# Designing a minibinder against a DUF4332 domain-containing protein from Lokiarchaeota

The target is a DUF4332 domain-containing protein from Candidatus Lokiarchaeota archaeon; the sequence used may be one domain of it.

Target sequence: MEIIKYLGDLLAEKLDIKPAAARGLLKLGIMDRFGPFKVLNQLNFNDYKEVIQHEVKNRLELLEISNIEAIIEWLINSLVENQSIITLGEV

Starting minibinder, 86 residues: DSELSESAMRLIYLISRALDRIVAELVKAGRPKEAREYMEEALRSGVRAIRSSGLSEGEAEEAIAYLKFEFIVKSRKFERELRELQ

Here is the predicted structure of the unmutated complex.
């Protein structure tokens, strides 16, 4: 929820796309992994990490984005820096 | 307003999954012109569905922009699959 907004806004900056499209990219990745009805605020840190490393990465590969590994690493670092947001939102 | 609705995202997801399945089947069958036509119609149908969904104008425009972005992704997948068969 809030973590998706934070990560999506940062991803939008890296890809030079609209923030809503970047949040959509993350949400589609979550749906790719967990199905279209997973409640987003039930995701834990490892769930977000797995989605970024696999489903989001796959979509970036289809888009033929340069520096995918750097973008994925940057997203994971941002996730680690903000993991308290995930814990507070879930409690 | 910058947040996409859950219903719009689910619609986009379902269209994206249908594209993956049907486009792959048509390409494998040697019918890439029909696959291209299917993608074009799926985009038009998706735009119509979003516009008739009760979203505000701003929400609908954001959802349509993302649907078009997703179609860029799927078009690149289609061209890659077509090239690999040939």
């Amino acid at each position: 929820m809030e973590i998706i907004k934070y990560l999506g806004d940062l991803l939008a900056e890296k890809l030079d796309i609209k923030p809503a499209a970047a949040r959509g990219l993350l949400k589609l990745g979550i749906m790719d992994r967990f199905g279209p009805f997973k409640v987003l605020n039930q995701l834990n840190f490892n769930d977000y990490k797995e989605v970024i490393q696999h489903e989001v990465k796959n979509r970036l590969e289809l888009l033929e984005i340069s520096n995918i590994e750097a973008i994925i690493e940057w997203l994971i670092n941002s996730l680690v820096e903000n993991q308290s947001i995930i814990t507070l939102g879930e409690v | 307003d910058s947040e996409l609705s859950e219903s719009a995202m689910r619609l986009i997801y379902l269209i994206s999954r249908a594209l993956d399945r049907i486009v792959a089947e048509l390409v494998k069958a040697g019918r890439p012109k029909e696959a291209r036509e299917y993608m074009e119609e799926a985009l038009r149908s998706g735009v119509r569905a979003i516009r008739s969904s009760g979203l505000s104008e701003g929400e609908a425009e954001e959802a349509i922009a993302y649907l078009k972005f997703e179609f860029i992704v799927k078009s690149r997948k289609f061209e890659r699959e077509l090239r690999e068969l040939q």

Every structure and every binding outcome below is the output of a structure prediction model, not a laboratory measurement.

## Helix 1, position 13

The first variant changes tyrosine 13 to tryptophan, in the binder's helix 1. Predicted binding is greatly improved, so this becomes the current lead. Tyr13 rests against the target's Met31 and Pro36. Trp13 keeps both, reaches the target's Leu28 as well, and forms a hydrogen bond to the target's Asp32. The likely reason is that the larger aromatic ring covers more of this greasy patch while still offering a polar group to the aspartate.

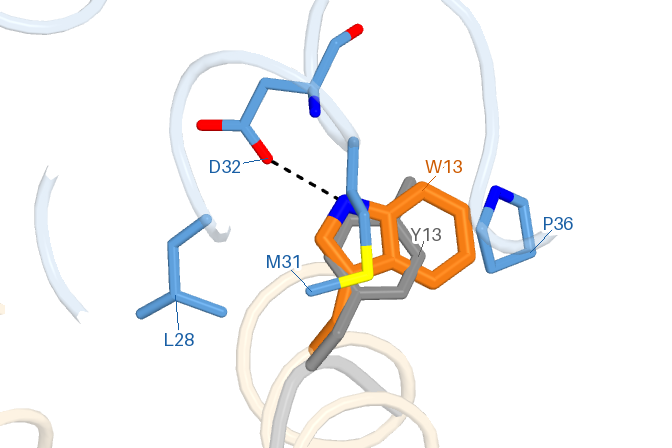
Binder tyrosine 13 (gray) to tryptophan (orange), with the target's Leu28, Met31, Asp32 and Pro36 in blue. These views use one predicted model apiece and draw its polar contacts as dashes; the text goes by what most predictions agree on, which may be fewer bonds.

## Helix 3, position 70, and the N-terminal loop

Next, glutamate 70 to aspartate, in the binder's helix 3. Computed binding goes down sharply, and the lead stays as it is. In the lead, Glu70 lies along the target's Leu28 and makes a salt bridge with the target's Arg59. With Asp70 the model cannot place the complex confidently, so there are no new contacts to compare. Aspartate has the same charge on a shorter side chain, which perhaps serves Arg59 less well.

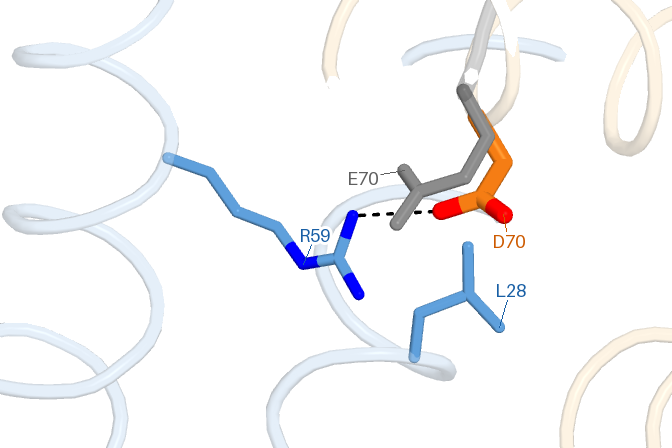
Binder glutamate 70 to aspartate, with the target's Leu28 and Arg59.

Another variant pairs that replacement with a second one: aspartate 1 to serine, in the N-terminal loop, plus glutamate 70 to aspartate. Again predicted binding is greatly reduced, and the lead is kept. Asp1 makes a salt bridge with the target's Arg23, which uncharged serine cannot do. The pose is once more too uncertain to read, and since the position 70 replacement gives a large drop by itself, the serine's own effect stays unknown.

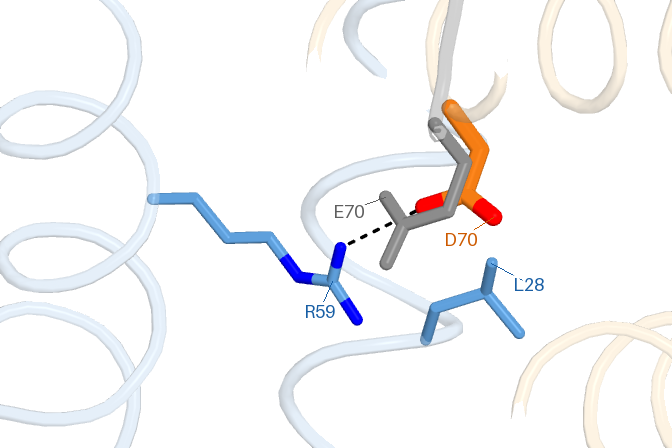
Binder glutamate 70 to aspartate, from the variant that also changes aspartate 1, with the target's Leu28 and Arg59.

A third pairing combines leucine 4 to threonine, also in the loop, with glutamate 70 to aspartate. Predicted binding is reduced, though less severely than in the previous two variants; the lead does not change. Leu4 only grazes the target's Ala20 and Gly24, and Thr4 has no lasting contact. Here Asp70 does keep both Leu28 and the salt bridge with Arg59. Elsewhere, the hydrogen bond from the binder's Ser2 backbone to the target's Arg23 disappears, as does the one from the Tyr66 side chain to the target's Leu25 backbone. Those losses may contribute, but the two replacements cannot be separated.

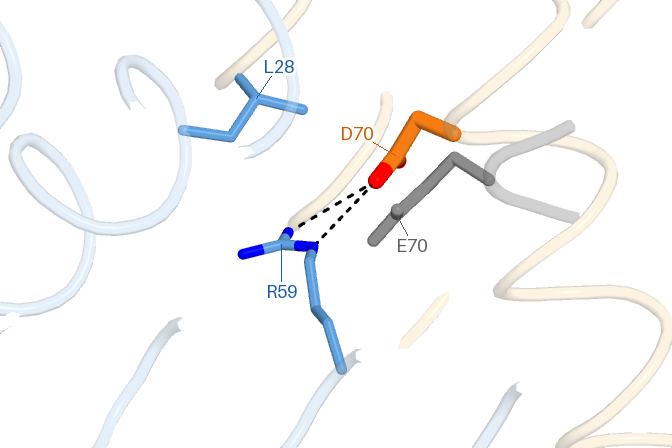
Binder glutamate 70 to aspartate, from the variant that also changes leucine 4, with the target's Leu28 and Arg59.

## Helix 1 and the N-terminal loop

This variant takes leucine 4 to methionine and methionine 9 to phenylalanine, the latter in helix 1. Computed binding drops by a large margin, so neither is carried forward. Met9 sits against the target's Gly24, Leu28 and Met31; Phe9 trades Leu28 for Lys27 and keeps the other two. Met4 holds no steady contact, and the Ser2 backbone bond to Arg23 is gone. These shifts look too modest to explain so large a fall.

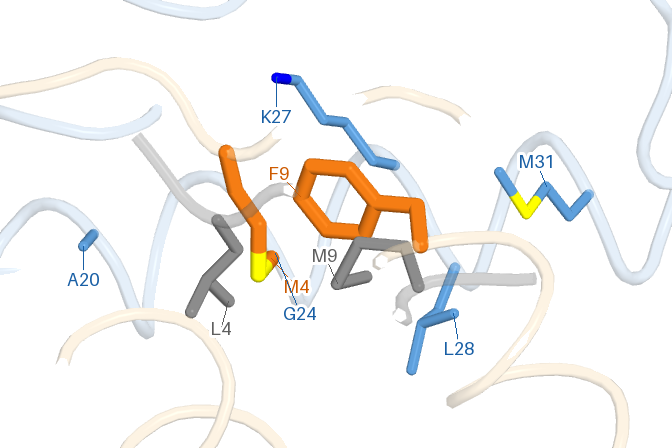
Binder methionine 9 to phenylalanine and leucine 4 to methionine, with the target's Ala20, Gly24, Lys27, Leu28 and Met31.

Back at position 13, tryptophan to leucine. Predicted binding is greatly reduced, and the lead keeps its tryptophan. Leucine is greasy but smaller, with no ring and no polar group for Asp32. That fits the result, although the model gives no reliable pose from which to confirm which contacts are lost.

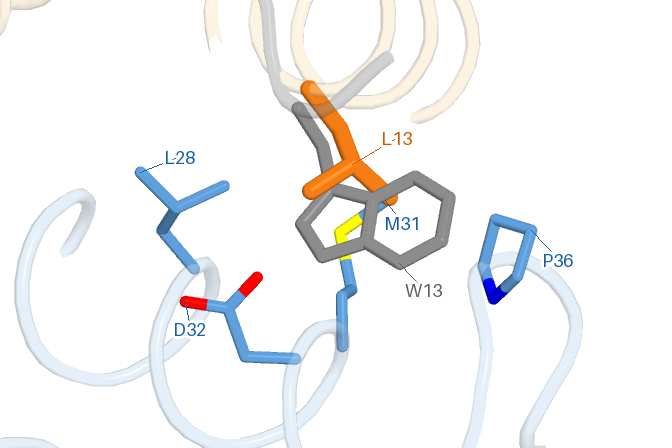
Binder tryptophan 13 to leucine, with the target's Leu28, Met31, Asp32 and Pro36.

In the loop, glutamate 3 to asparagine leaves predicted binding essentially unchanged, and the lead stands. Glu3 makes salt bridges with the target's Arg23 and Lys27, whereas neutral Asn3 merely skims them. The loss of both bridges at no visible cost suggests that they contribute little to the prediction.

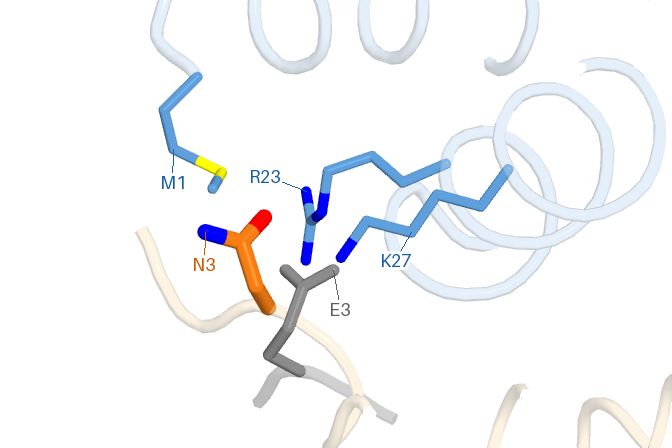
Binder glutamate 3 to asparagine, with the target's Met1, Arg23 and Lys27.

Glutamate 3 to aspartate comes together with phenylalanine 69 to leucine, in helix 3. Predicted binding is reduced, and the lead is retained. Asp3 preserves the contacts with Arg23 and Lys27. Phe69 covers the target's Leu25 and Leu63, while Leu69 has only a light touch on Leu63. The contacts therefore point to the lost aromatic ring, but no variant tests position 69 alone.

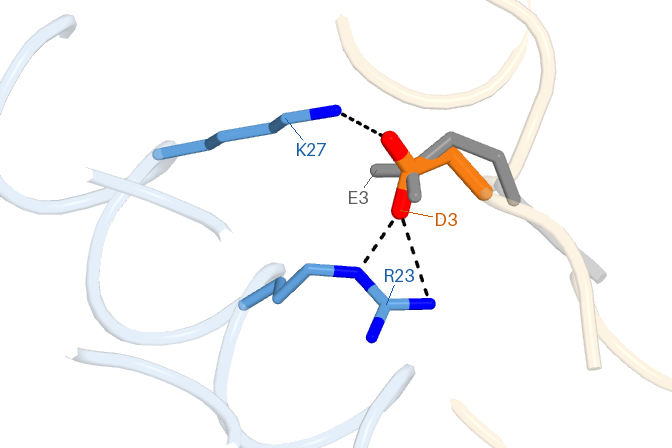
Binder glutamate 3 to aspartate, with the target's Arg23 and Lys27.

Tryptophan 13 to phenylalanine is the next replacement, and computed binding goes down, so tryptophan remains in the lead. Phe13 still rests against the target's Leu28, Met31 and Pro36; what it lacks is the hydrogen bond to Asp32. This suggests that a greasy ring is not enough here, and that the polar contact matters too.

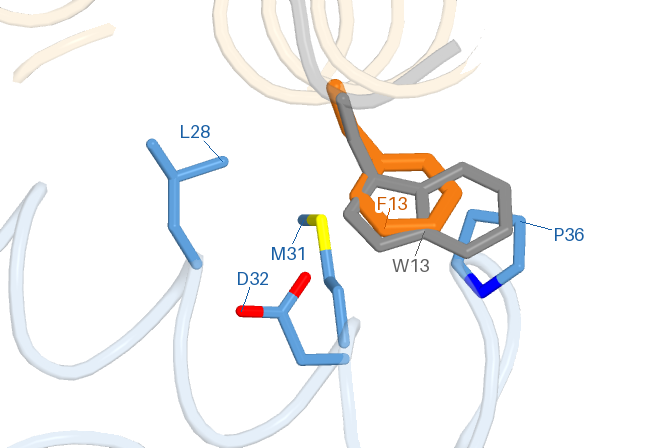
Binder tryptophan 13 to phenylalanine, with the target's Leu28, Met31, Asp32 and Pro36.

A double variant changes glutamate 3 to phenylalanine and tryptophan 13 to glycine. Predicted binding falls a long way, and nothing is carried forward. Glycine has no side chain to fill the space against Leu28, Met31 and Pro36 or to reach Asp32, which probably accounts for much of the drop. The model finds no dependable pose, and the part played by Phe3 cannot be judged.

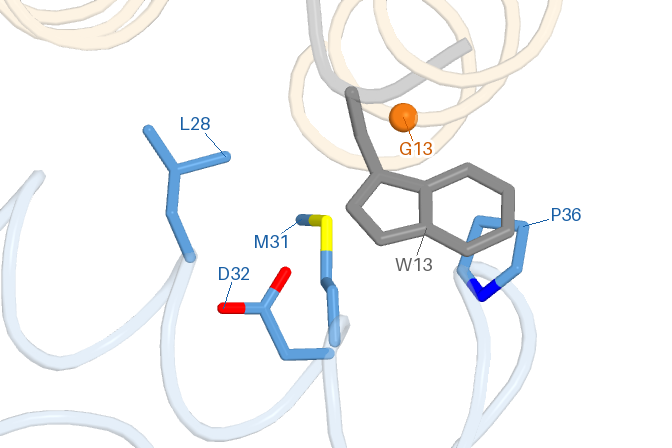
Binder tryptophan 13 to glycine, with the target's Leu28, Met31, Asp32 and Pro36.

Now leucine 4 to tryptophan with glutamate 70 to proline. Predicted binding is much reduced, and the lead holds. Proline removes the charge that pairs with the target's Arg59, and it tends to disrupt helices, a plausible problem in the middle of helix 3. The placement is too uncertain to show what Trp4 does, so the two effects remain tangled.

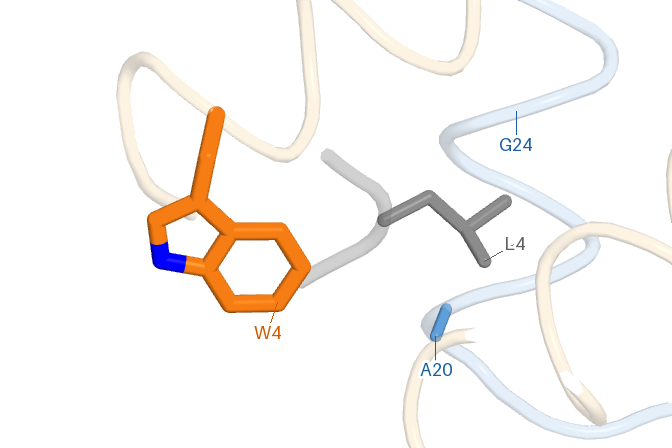
Binder leucine 4 to tryptophan, with the variant laid onto the earlier design's pose and the target's Ala20 and Gly24 shown.

## Positions 9 and 62, on helices 1 and 3

Methionine 9 to glutamate is combined with glutamate 62 to aspartate. Predicted binding is improved, and both replacements join tryptophan 13 in the current lead. Glu9 gives up the target's Gly24, Leu28 and Met31 but gains a salt bridge with the target's Lys27. Asp62 rests against the target's Ala20, where Glu62 has no steady contact. Glu3 loses its bridges to Arg23 and Lys27. A negative charge beside Lys27 is a reasonable explanation, but the two replacements are never tried separately.

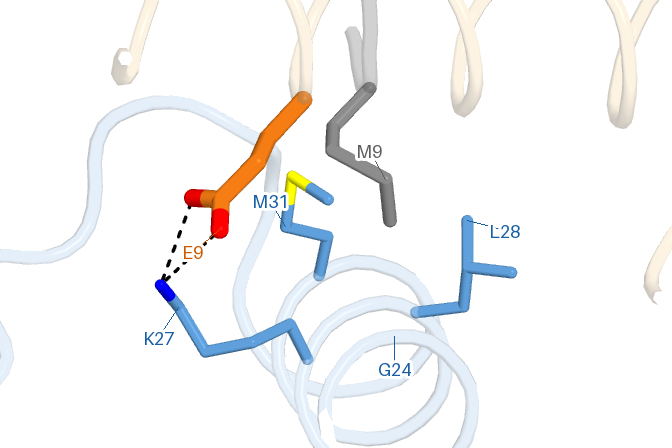
Binder methionine 9 to glutamate, with the target's Gly24, Lys27, Leu28 and Met31.

## Helix 1, position 10, and its partners

Two replacements arrive together: arginine 10 to glutamine, and lysine 77 to arginine in helix 3. Computed binding goes down steeply, and the lead is unchanged. Gln10 keeps the hydrogen bond to the target's Pro36 backbone and the contacts with Pro36 and Phe37, while Arg77 still lies on the target's Leu62. Val73 does lose its contact with the target's Arg59, yet the contacts as a whole do not explain the size of the drop.

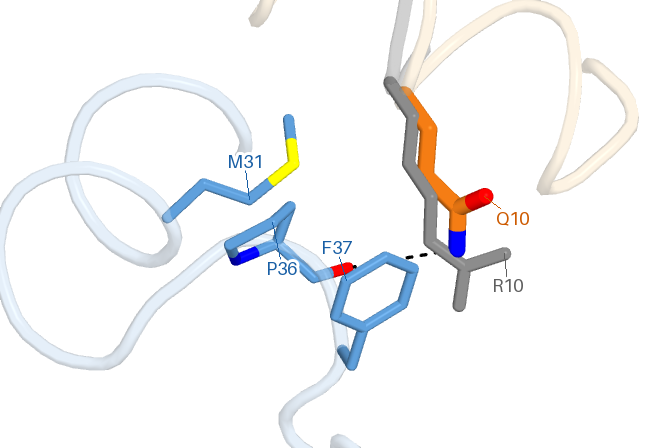
Binder arginine 10 to glutamine, with the target's Met31, Pro36 and Phe37.

With arginine 10 to histidine and tryptophan 13 to phenylalanine, predicted binding is again far lower, and the lead stays put. Phenylalanine 13 by itself gives a milder drop in the earlier lead, so His10 may add to the damage. Histidine is shorter than arginine and may not reach Pro36 and Phe37 as well, but without a trustworthy pose this is only a guess.

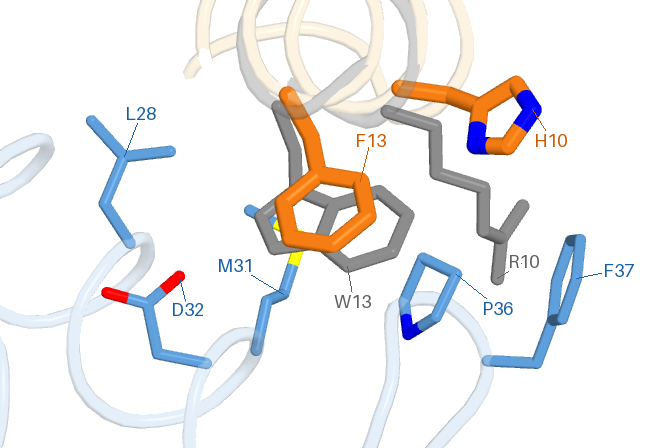
Binder tryptophan 13 to phenylalanine and arginine 10 to histidine, with the target's Leu28, Met31, Asp32, Pro36 and Phe37.

Arginine 10 to lysine, alongside isoleucine 72 to valine in helix 3, also brings a large reduction in predicted binding. The lead keeps Arg10 and Ile72. Lys10 has only slight contact with the target's Met31, Pro36 and Phe37, and the hydrogen bond to the Pro36 backbone is lost. Val72 grazes Leu63 just as Ile72 does. Positive charge alone seems insufficient at position 10, though the pair is not separated.

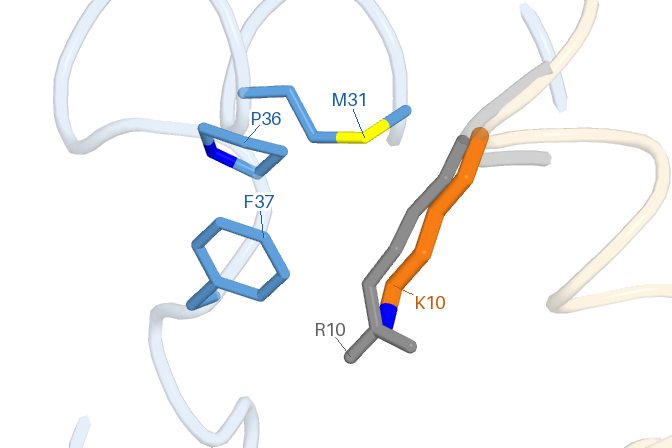
Binder arginine 10 to lysine, with the target's Met31, Pro36 and Phe37.

## Helix 3, positions 70, 66 and 76

Glutamate 70 to aspartate is tried again, this time in the lead carrying Trp13, Glu9 and Asp62. Predicted binding is still greatly reduced, and glutamate stays. Asp70 remains against the target's Leu28 but loses the salt bridge with Arg59, and Val73 loses its contact with that arginine. The shorter side chain is the simplest explanation.

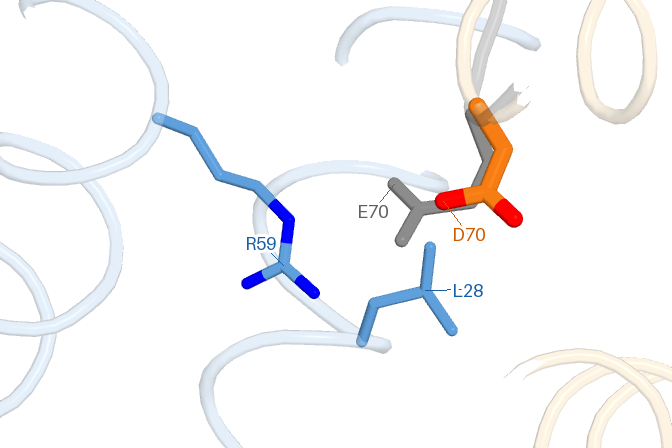
Binder glutamate 70 to aspartate in the updated lead, with the target's Leu28 and Arg59.

Tyrosine 66 to tryptophan is paired with arginine 76 to lysine. Predicted binding is greatly improved, and both replacements enter the lead. Tyr66 covers the target's Gly24 and Leu28; Trp66 adds Lys27 and Met31, and its side chain hydrogen-bonds to the Gly24 backbone. Lys76 loses the Arg76 hydrogen bond to the Leu63 backbone but lies along both Leu62 and Leu63. Ser16 also gains a hydrogen bond to the target's Arg59. The wider aromatic surface is a likely contributor, though the pair is not separated.

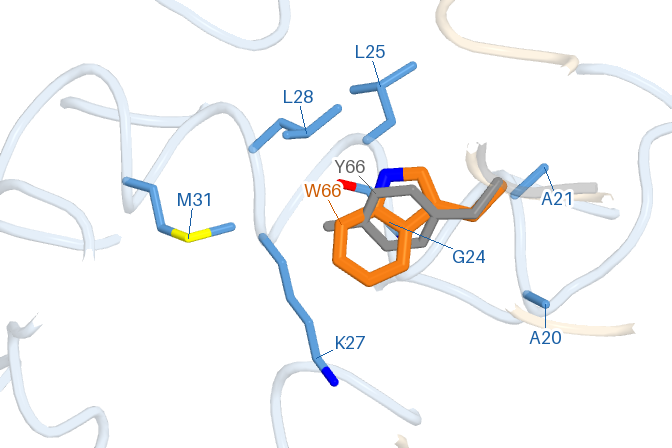
Binder tyrosine 66 to tryptophan, with the target's Ala20, Ala21, Gly24, Leu25, Lys27, Leu28 and Met31.

The overall best design therefore carries Glu9, Trp13, Asp62, Trp66 and Lys76, and its predicted binding is far above that of the starting minibinder.

Final minibinder: DSELSESAERLIWLISRALDRIVAELVKAGRPKEAREYMEEALRSGVRAIRSSGLSEGEAEDAIAWLKFEFIVKSKKFERELRELQ

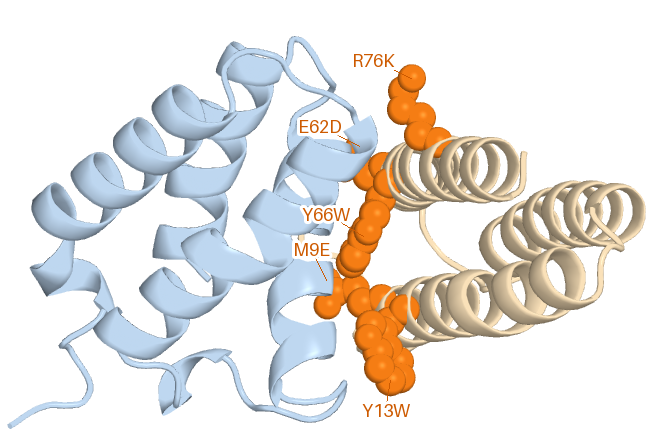
The whole final complex, with the target in pale blue, the binder in pale orange and the side chains that differ from the start as orange spheres.

## What this target wants from a binder

The predictions favor a large aromatic side chain with a polar group at position 13, against the target's Leu28, Met31 and Pro36 and within reach of Asp32. Tryptophan does best there; phenylalanine, leucine and glycine all lower the prediction, the last in a pair. Tryptophan also looks favorable at position 66, over Gly24, Lys27, Leu28 and Met31, though it is only seen together with Lys76.

Position 70 calls for glutamate facing Arg59. Aspartate is worse in every variant, including two where it is the only replacement, and proline fares badly in a pair. Position 10 appears to need arginine beside Pro36 and Phe37: glutamine, histidine and lysine all accompany large drops, each with a second replacement. At position 9, glutamate near Lys27 looks better than methionine or phenylalanine, again from paired changes.

Along Leu62 and Leu63, keep the greasy contacts of Phe69 and Val73, and be wary of trimming Phe69. Position 3 is more forgiving, since losing its charge costs nothing in the prediction. Position 4 remains unresolved, because it never changes alone.